The starting design was an 82-residue helical minibinder, modelled with its second and third helices lying against strands and loops of Fc gamma receptor IIIa, an immune receptor for IgG antibodies.

Target sequence: MWQLLLPTALLLLVSAGMRTEDLPKAVVFLEPQWYRVLEKDSVTLKCQGAYSPEDNSTQWFHNESLISSQASSYFIDAATVDDSGEYRCQTNLSTLSDPVQLEVHIVPLN

Starting binder sequence: SQLNEARRIVREGRFSPENRAKLERHLASLENYARRIYSLLRQLRKNPGSKRLQNEYRMVVRFYLEELRDLVALIAEFQAQQ

Folding the sequences together gives this model.
Amino acid sequence: MWQLLLPTALLLLVSAGMRTEDLPKAVVFLEPQWYRVLEKDSVTLKCQGAYSPEDNSTQWFHNESLISSQASSYFIDAATVDDSGEYRCQTNLSTLSDPVQLEVHIVPLN
Amino acid sequence: SQLNEARRIVREGRFSPENRAKLERHLASLENYARRIYSLLRQLRKNPGSKRLQNEYRMVVRFYLEELRDLVALIAEFQAQQ
Repeated sequence: MWQLLLPTALLLLVSAGMRTEDLPKAVVFLEPQWYRVLEKDSVTLKCQGAYSPEDNSTQWFHNESLISSQASSYFIDAATVDDSGEYRCQTNLSTLSDPVQLEVHIVPLN
Repeated sequence: SQLNEARRIVREGRFSPENRAKLERHLASLENYARRIYSLLRQLRKNPGSKRLQNEYRMVVRFYLEELRDLVALIAEFQAQQ
């Protein structure tokens, strides 16, 4: 499992005499709290992590690819099957979160 | 019921804070699916011939049962760690 640490977090750690291993992991929460959803359901992912005054952005990953949102909440207004997979978040003063799974299912027509 | 027994085990058992948090997320998910199932039953009462509602109901019941199976397995796993 790889982890990314922003350069500003490294500077803060050195200033405080801390190591990267001392930072808490970020945590992803689903709202609603359920991981199997239907197509067109709305899903919110929230990142719980520590931010520095200089950098309050959130990094979001979907299946290990960085996605463009930097807000602490990531909204999926109408889920599609392509939204399925693993989500992780990271903040300036938190290490990469454990993955949260999302499974989007299509309701059969018959 | 299995859900009520699982709630009791999670409430009364000795789990690490991290493990308890995982178990409680599964319980919250089951409660949310249960609420959705009841909503679908009310809609089906008003429109009992709707195949879309029937299929949606069957899928959410499946999600509930799979989540419950996952929770029971996870409880057994965490209890074995003691």

All structures and binding effects described here were computed, and none was measured.

On helix 2, binder S29, N32, Y33 and R36 gathered around target W34, with N32 and Y33 also hydrogen bonding to the target backbone. On helix 3, binder M59 and F63 covered a largely nonpolar patch around target L38 and H105. Both chains had an arginine at position 36: the binder's paired with target D41, and the target's with binder E66, E67 and D70. Each step was compared with the parent sequence, the best design up to that point.

## Step 1: F63V+E66Y

F63V+E66Y ranked far worse than the starting design and was dropped. Binder F63 had rested on target R36, V37, L38 and H105, while E66 formed a salt bridge with target R36. The variant could not be placed reliably, but valine was probably too small to cover the same surface.

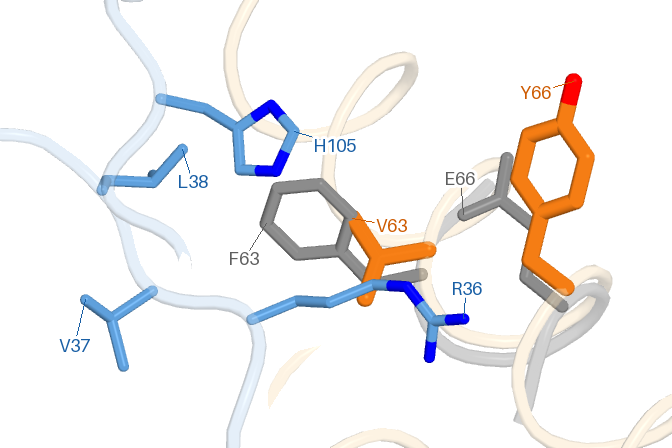
F63V+E66Y is overlaid on the parent pose, with old side chains gray, new ones orange, and target R36, V37, L38 and H105 blue. Dashes in these pictures mark polar contacts in a single prediction; the text goes by what most predictions agree on, which may be fewer bonds.

## Step 2: N32E+E66D

With N32E+E66D, the design came out far behind in the prediction. Binder N32 had touched target W34 and hydrogen bonded to the backbone of target Q33, and E66 had paired with target R36. No dependable pose emerged, so the effects of the two changes could not be separated.

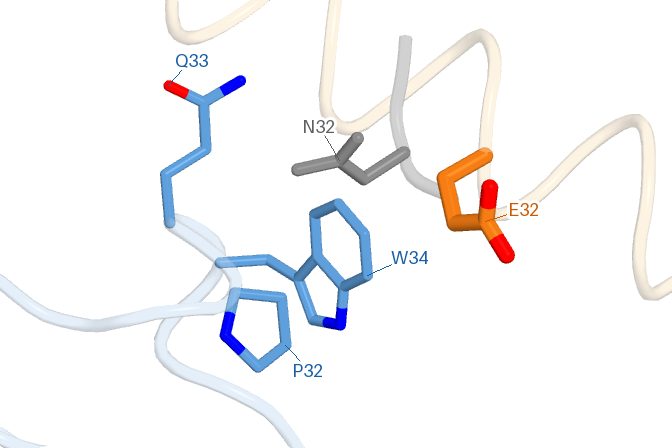
N32E is shown beside target P32, Q33 and W34.

## Step 3: A28H+E67W

The pair A28H+E67W ranked far worse. It put rings in place of a small residue against target Q33 and an acid paired with target R36. Crowding was a plausible cause, although the binder's position was too uncertain to confirm it.

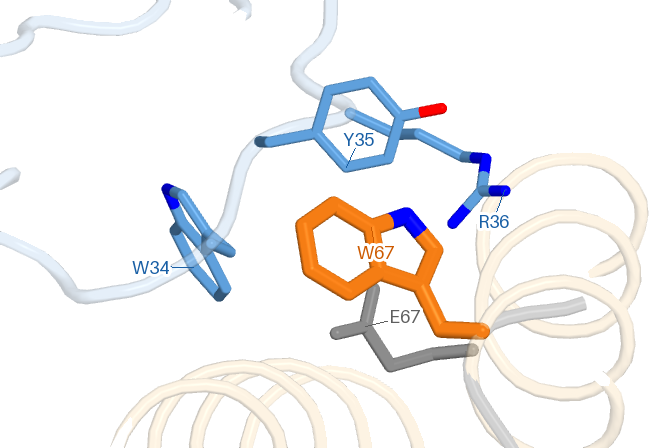
E67W is laid onto the parent pose near target W34, Y35 and R36.

## Step 4: S29R+Y33F

S29R+Y33F fell far behind the parent sequence in the prediction. Both original residues had leaned on target W34, and binder Y33 had hydrogen bonded to the backbone of target R36. Phenylalanine lacks the hydroxyl for that bond, and arginine needs much more room than serine. Either could have contributed, and no trustworthy pose was available to distinguish them.

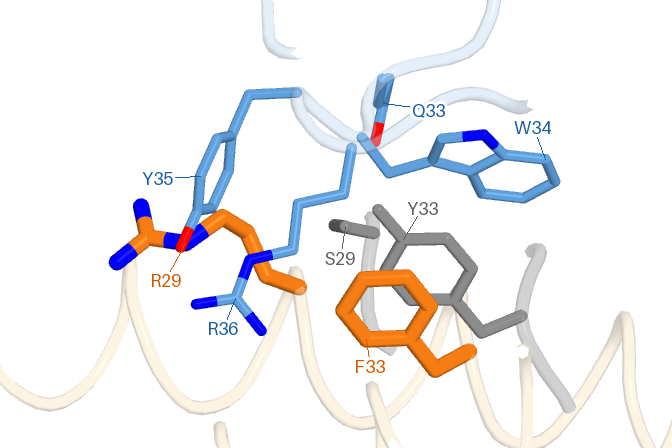
S29R+Y33F appears with target Q33, W34, Y35 and R36.

## Step 5: L41K+E56A

L41K+E56A ranked better and became the parent sequence. Binder E56 had lain against target L38, whereas A56 touched target V107, and binder R52 gained a contact with target L109. Removing an acid from these nonpolar surroundings may have helped. Binder position 41 had no lasting target contact in either form, though an indirect contribution remained possible.

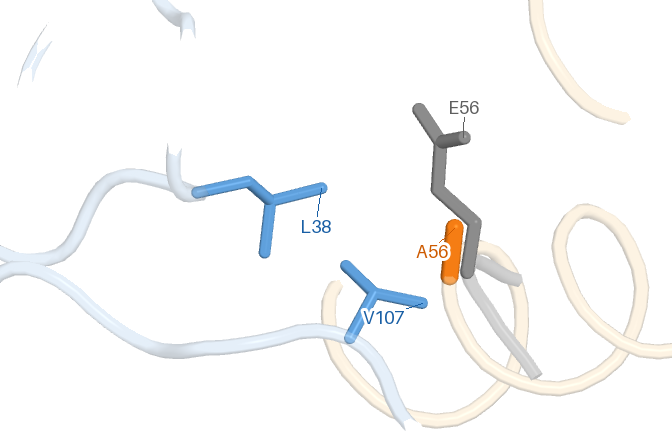
E56A is shown with target L38 and V107.

## Step 6: N32D+A56K

The prediction put N32D+A56K behind, and neither change was kept. Binder D32 preserved the contacts with target Q33 and W34, but added a negative charge there. Binder K56 touched target L38 instead of V107, and binder R52 lost target L109. These modest shifts did not reveal which change was costly.

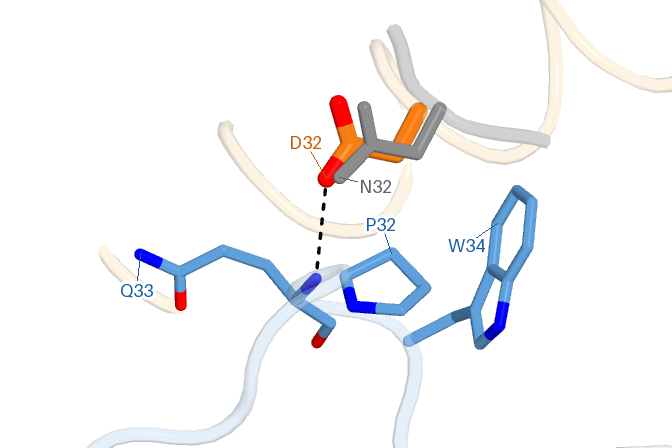
N32D is seen next to target P32, Q33 and W34.

## Step 7: E67D

E67D ranked about level with the parent sequence, which was retained. Aspartate, one methylene shorter than glutamate, lost the salt bridge to target R36 and made no other persistent contact. That particular bridge therefore appeared dispensable in this sequence.

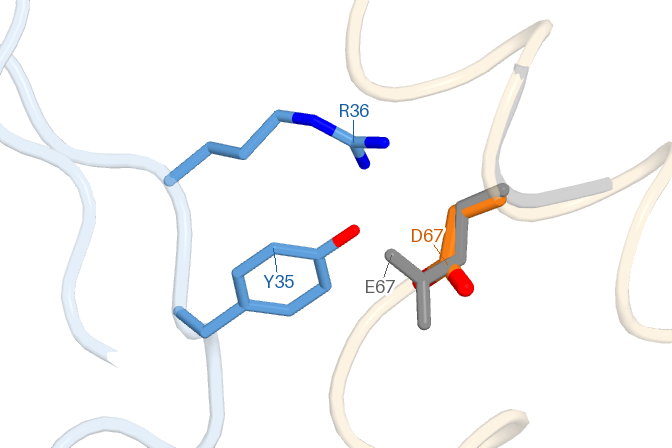
E67D is drawn with target Y35 and R36.

## Step 8: A56I

The single change A56I came out ahead in the prediction and was carried forward. Alanine had reached only target V107, while isoleucine spanned both L38 and V107. Some neighbouring contacts were lost, but binder S29, Y33 and M59 gained packing against target W34, R36 and I106, respectively. Fuller coverage of the nonpolar patch was a likely reason for the gain.

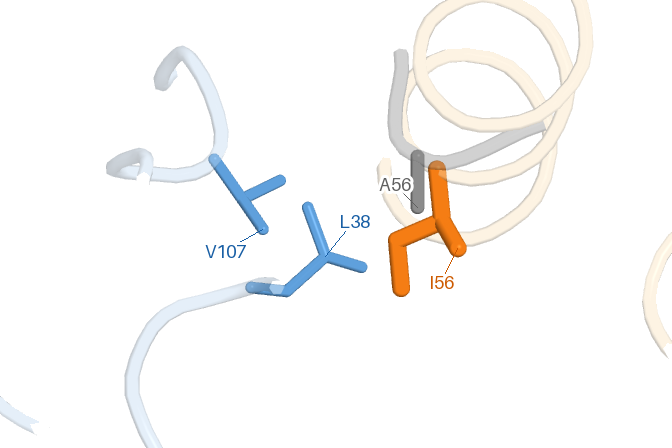
A56I appears beside target L38 and V107.

## Step 9: S29L+E67Y

Introducing S29L+E67Y made the design rank far worse. Binder S29 had sat against target W34, and E67 had paired with target R36; the variant had no reliable placement. Since losing that salt bridge had cost little in step 7, added bulk at one or both positions was the likelier explanation.

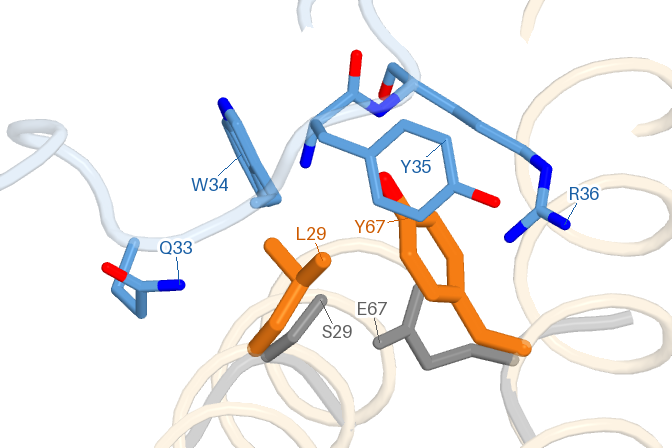
S29L+E67Y is superimposed on the parent pose with target Q33, W34, Y35 and R36.

## Step 10: R58E+E66A

R58E+E66A ranked better, and both changes entered the parent sequence. Binder A66 only grazed target R36, where glutamate had made a salt bridge, and binder position 58 had no consistent target contact before or after. Binder M59 also lost contact with target I106 and V107. The contacts did not explain the gain, but the bridge from position 66 was evidently not required.

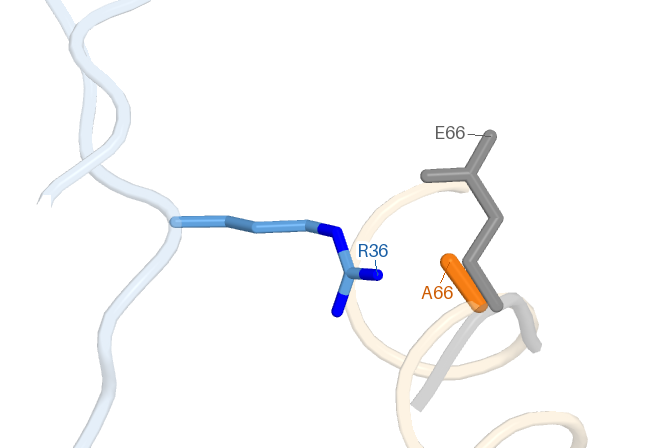
E66A is shown with target R36.

## Step 11: I56K

I56K left the ranking essentially unchanged, so isoleucine stayed. Lysine kept the contact with target L38 and gave up V107, while binder M59 regained target I106 and V107. Its hydrocarbon stem may have stood in for isoleucine. This tolerance cast suspicion on N32D in step 6, although the surrounding sequence had since changed.

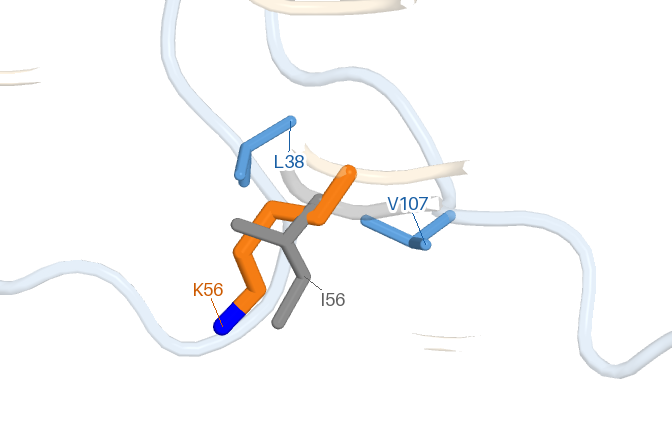
I56K is pictured with target L38 and V107.

## Step 12: E31D+N47A

The variant E31D+N47A came out ahead in the prediction and became the parent sequence. Neither binder position, 31 in helix 2 or 47 in a loop, steadily touched the target in either form. Elsewhere, binder M59 recovered target I106, and binder E18 came near the like-charged target D98. These contacts gave no clear explanation, and an effect on the binder's own conformation was possible.

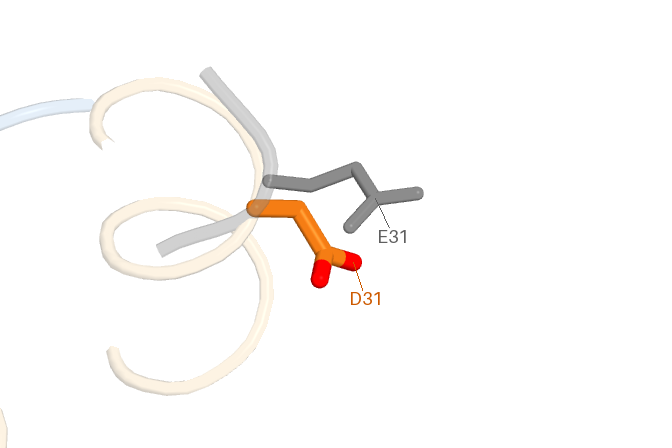
E31D is shown with no target residue near enough to draw.

## Step 13: R25W+Y33Q

R25W+Y33Q ranked far worse and was set aside. Binder R25 had touched target F29 and Q33, whereas tryptophan lay against target Q33, W34 and Y35. Glutamine at binder position 33 still reached target W34, but lost tyrosine's packing and backbone hydrogen bond with target R36. Binder N32 lost its hydrogen bond too, suggesting that the new aromatic contacts could not replace these two polar anchors.

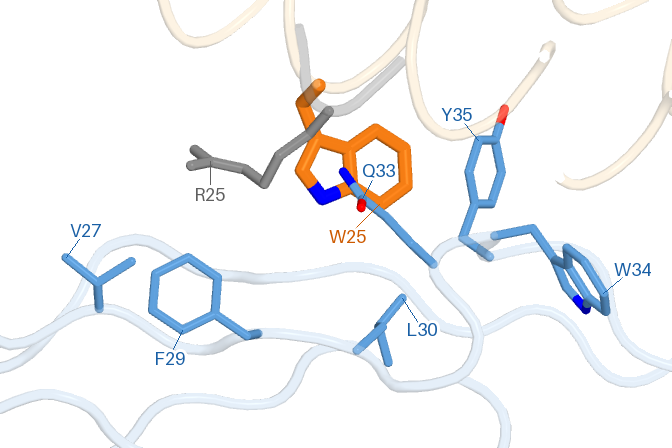
R25W is displayed with target V27, F29, L30, Q33, W34 and Y35.

## Step 14: S29Y+R36M

In the prediction, S29Y+R36M finished far behind. Binder Y29 reached target Y35 as well as W34, but M36 kept neither the arginine's packing on target W34 nor its salt bridge to target D41. The backbone hydrogen bond from binder N32 also disappeared. Losing the arginine, enlarging position 29, or both may have unsettled helix 2.

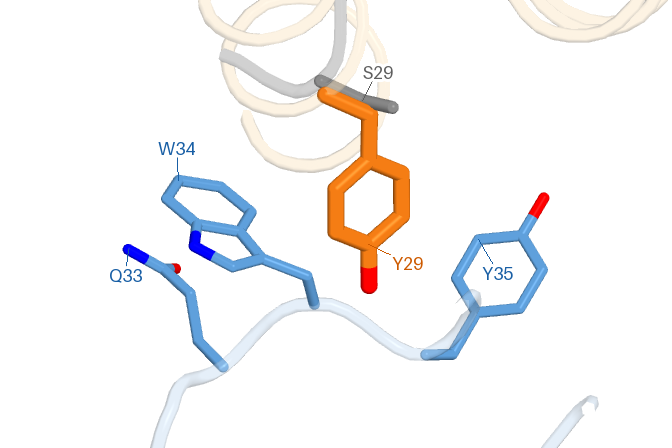
S29Y is shown near target Q33, W34 and Y35, with the old binder laid onto the new pose.

## Step 15: Y33W+F63Q

Y33W+F63Q ranked far worse than the parent sequence. Between them, the original rings had covered target W34, R36, V37, L38 and H105. The binder now adopted a different pose in which neither replacement held a target contact, probably because a central residue on each contacting helix had been altered at once.

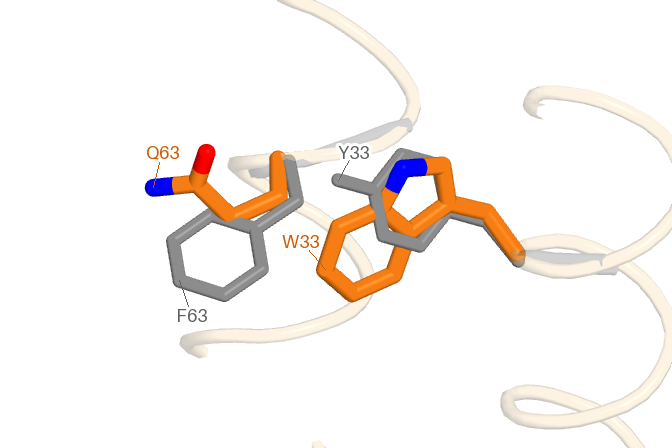
Y33W+F63Q is shown with the old binder laid onto the new pose and no target residue close enough to draw.

## Step 16: I56R+A76E

The combination I56R+A76E came out behind in the prediction. Binder R56 touched target L38 and V107, where isoleucine in this parent sequence touched only V107, but binder M59 lost target H105 and I106. The large charged group may have disturbed the methionine's packing. Binder position 76 made no stable target contact, though its new charge could not be ruled out as a cause.

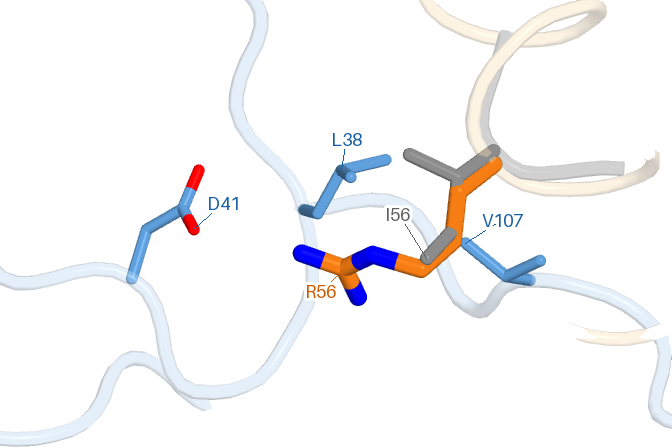
I56R is drawn beside target L38, D41 and V107.

## Step 17: F63L+A66L

With F63L+A66L, the design ranked far worse. Binder L63 still touched target R36 and H105 but no longer reached V37 or L38, while L66 met target R36 as alanine had. Binder Y33 and M59 also lost some packing. Leucine probably could not replace the broad face of phenylalanine, although extra bulk at position 66 may have shared the cost.

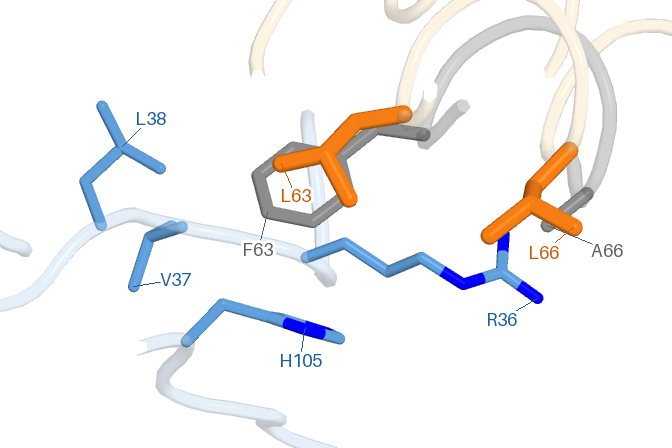
F63L+A66L appears with target R36, V37, L38 and H105.

## The final design and the target's preferences

The best design was the parent sequence established in step 12. It carried E31D+L41K+N47A+E56I+R58E+E66A and ranked far better than the start, with a confidently predicted interface.

Final binder sequence: SQLNEARRIVREGRFSPENRAKLERHLASLDNYARRIYSLKRQLRKAPGSKRLQNIYEMVVRFYLAELRDLVALIAEFQAQQ

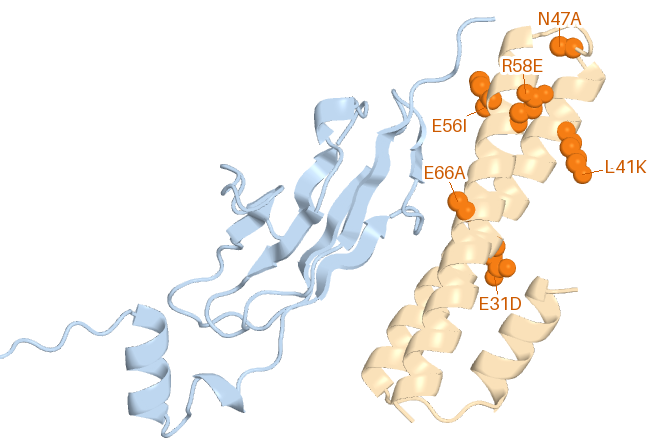
The whole final complex shows the target in pale blue, the binder in pale orange, and side chains that differ from the start as orange spheres.

On binder helix 2, the predictions favored a close fit around target W34: a small serine at 29, asparagine at 32 and tyrosine at 33 to hydrogen bond with the target backbone, and arginine at 36 to pair with target D41. On helix 3, they favored phenylalanine at 63 over target V37, L38 and H105, accompanied by binder M59, which was never varied. These preferences were inferred from contacts and paired changes.

Single changes gave firmer evidence. At binder position 56, facing target L38 and V107, isoleucine ranked above alanine, and lysine roughly matched isoleucine, suggesting a need for hydrocarbon reach. At 67, the shorter aspartate was tolerated. Nor did target R36 appear to need three acidic partners, since binder E67 and D70 served with a small alanine at 66.

The predictions argued against combinations that put bulky residues at binder positions 29, 66 or 67, placed an acid at 32, or replaced binder Y33, R36 or F63. They favored keeping that aromatic and hydrogen-bonded centre intact while adjusting the residues around it.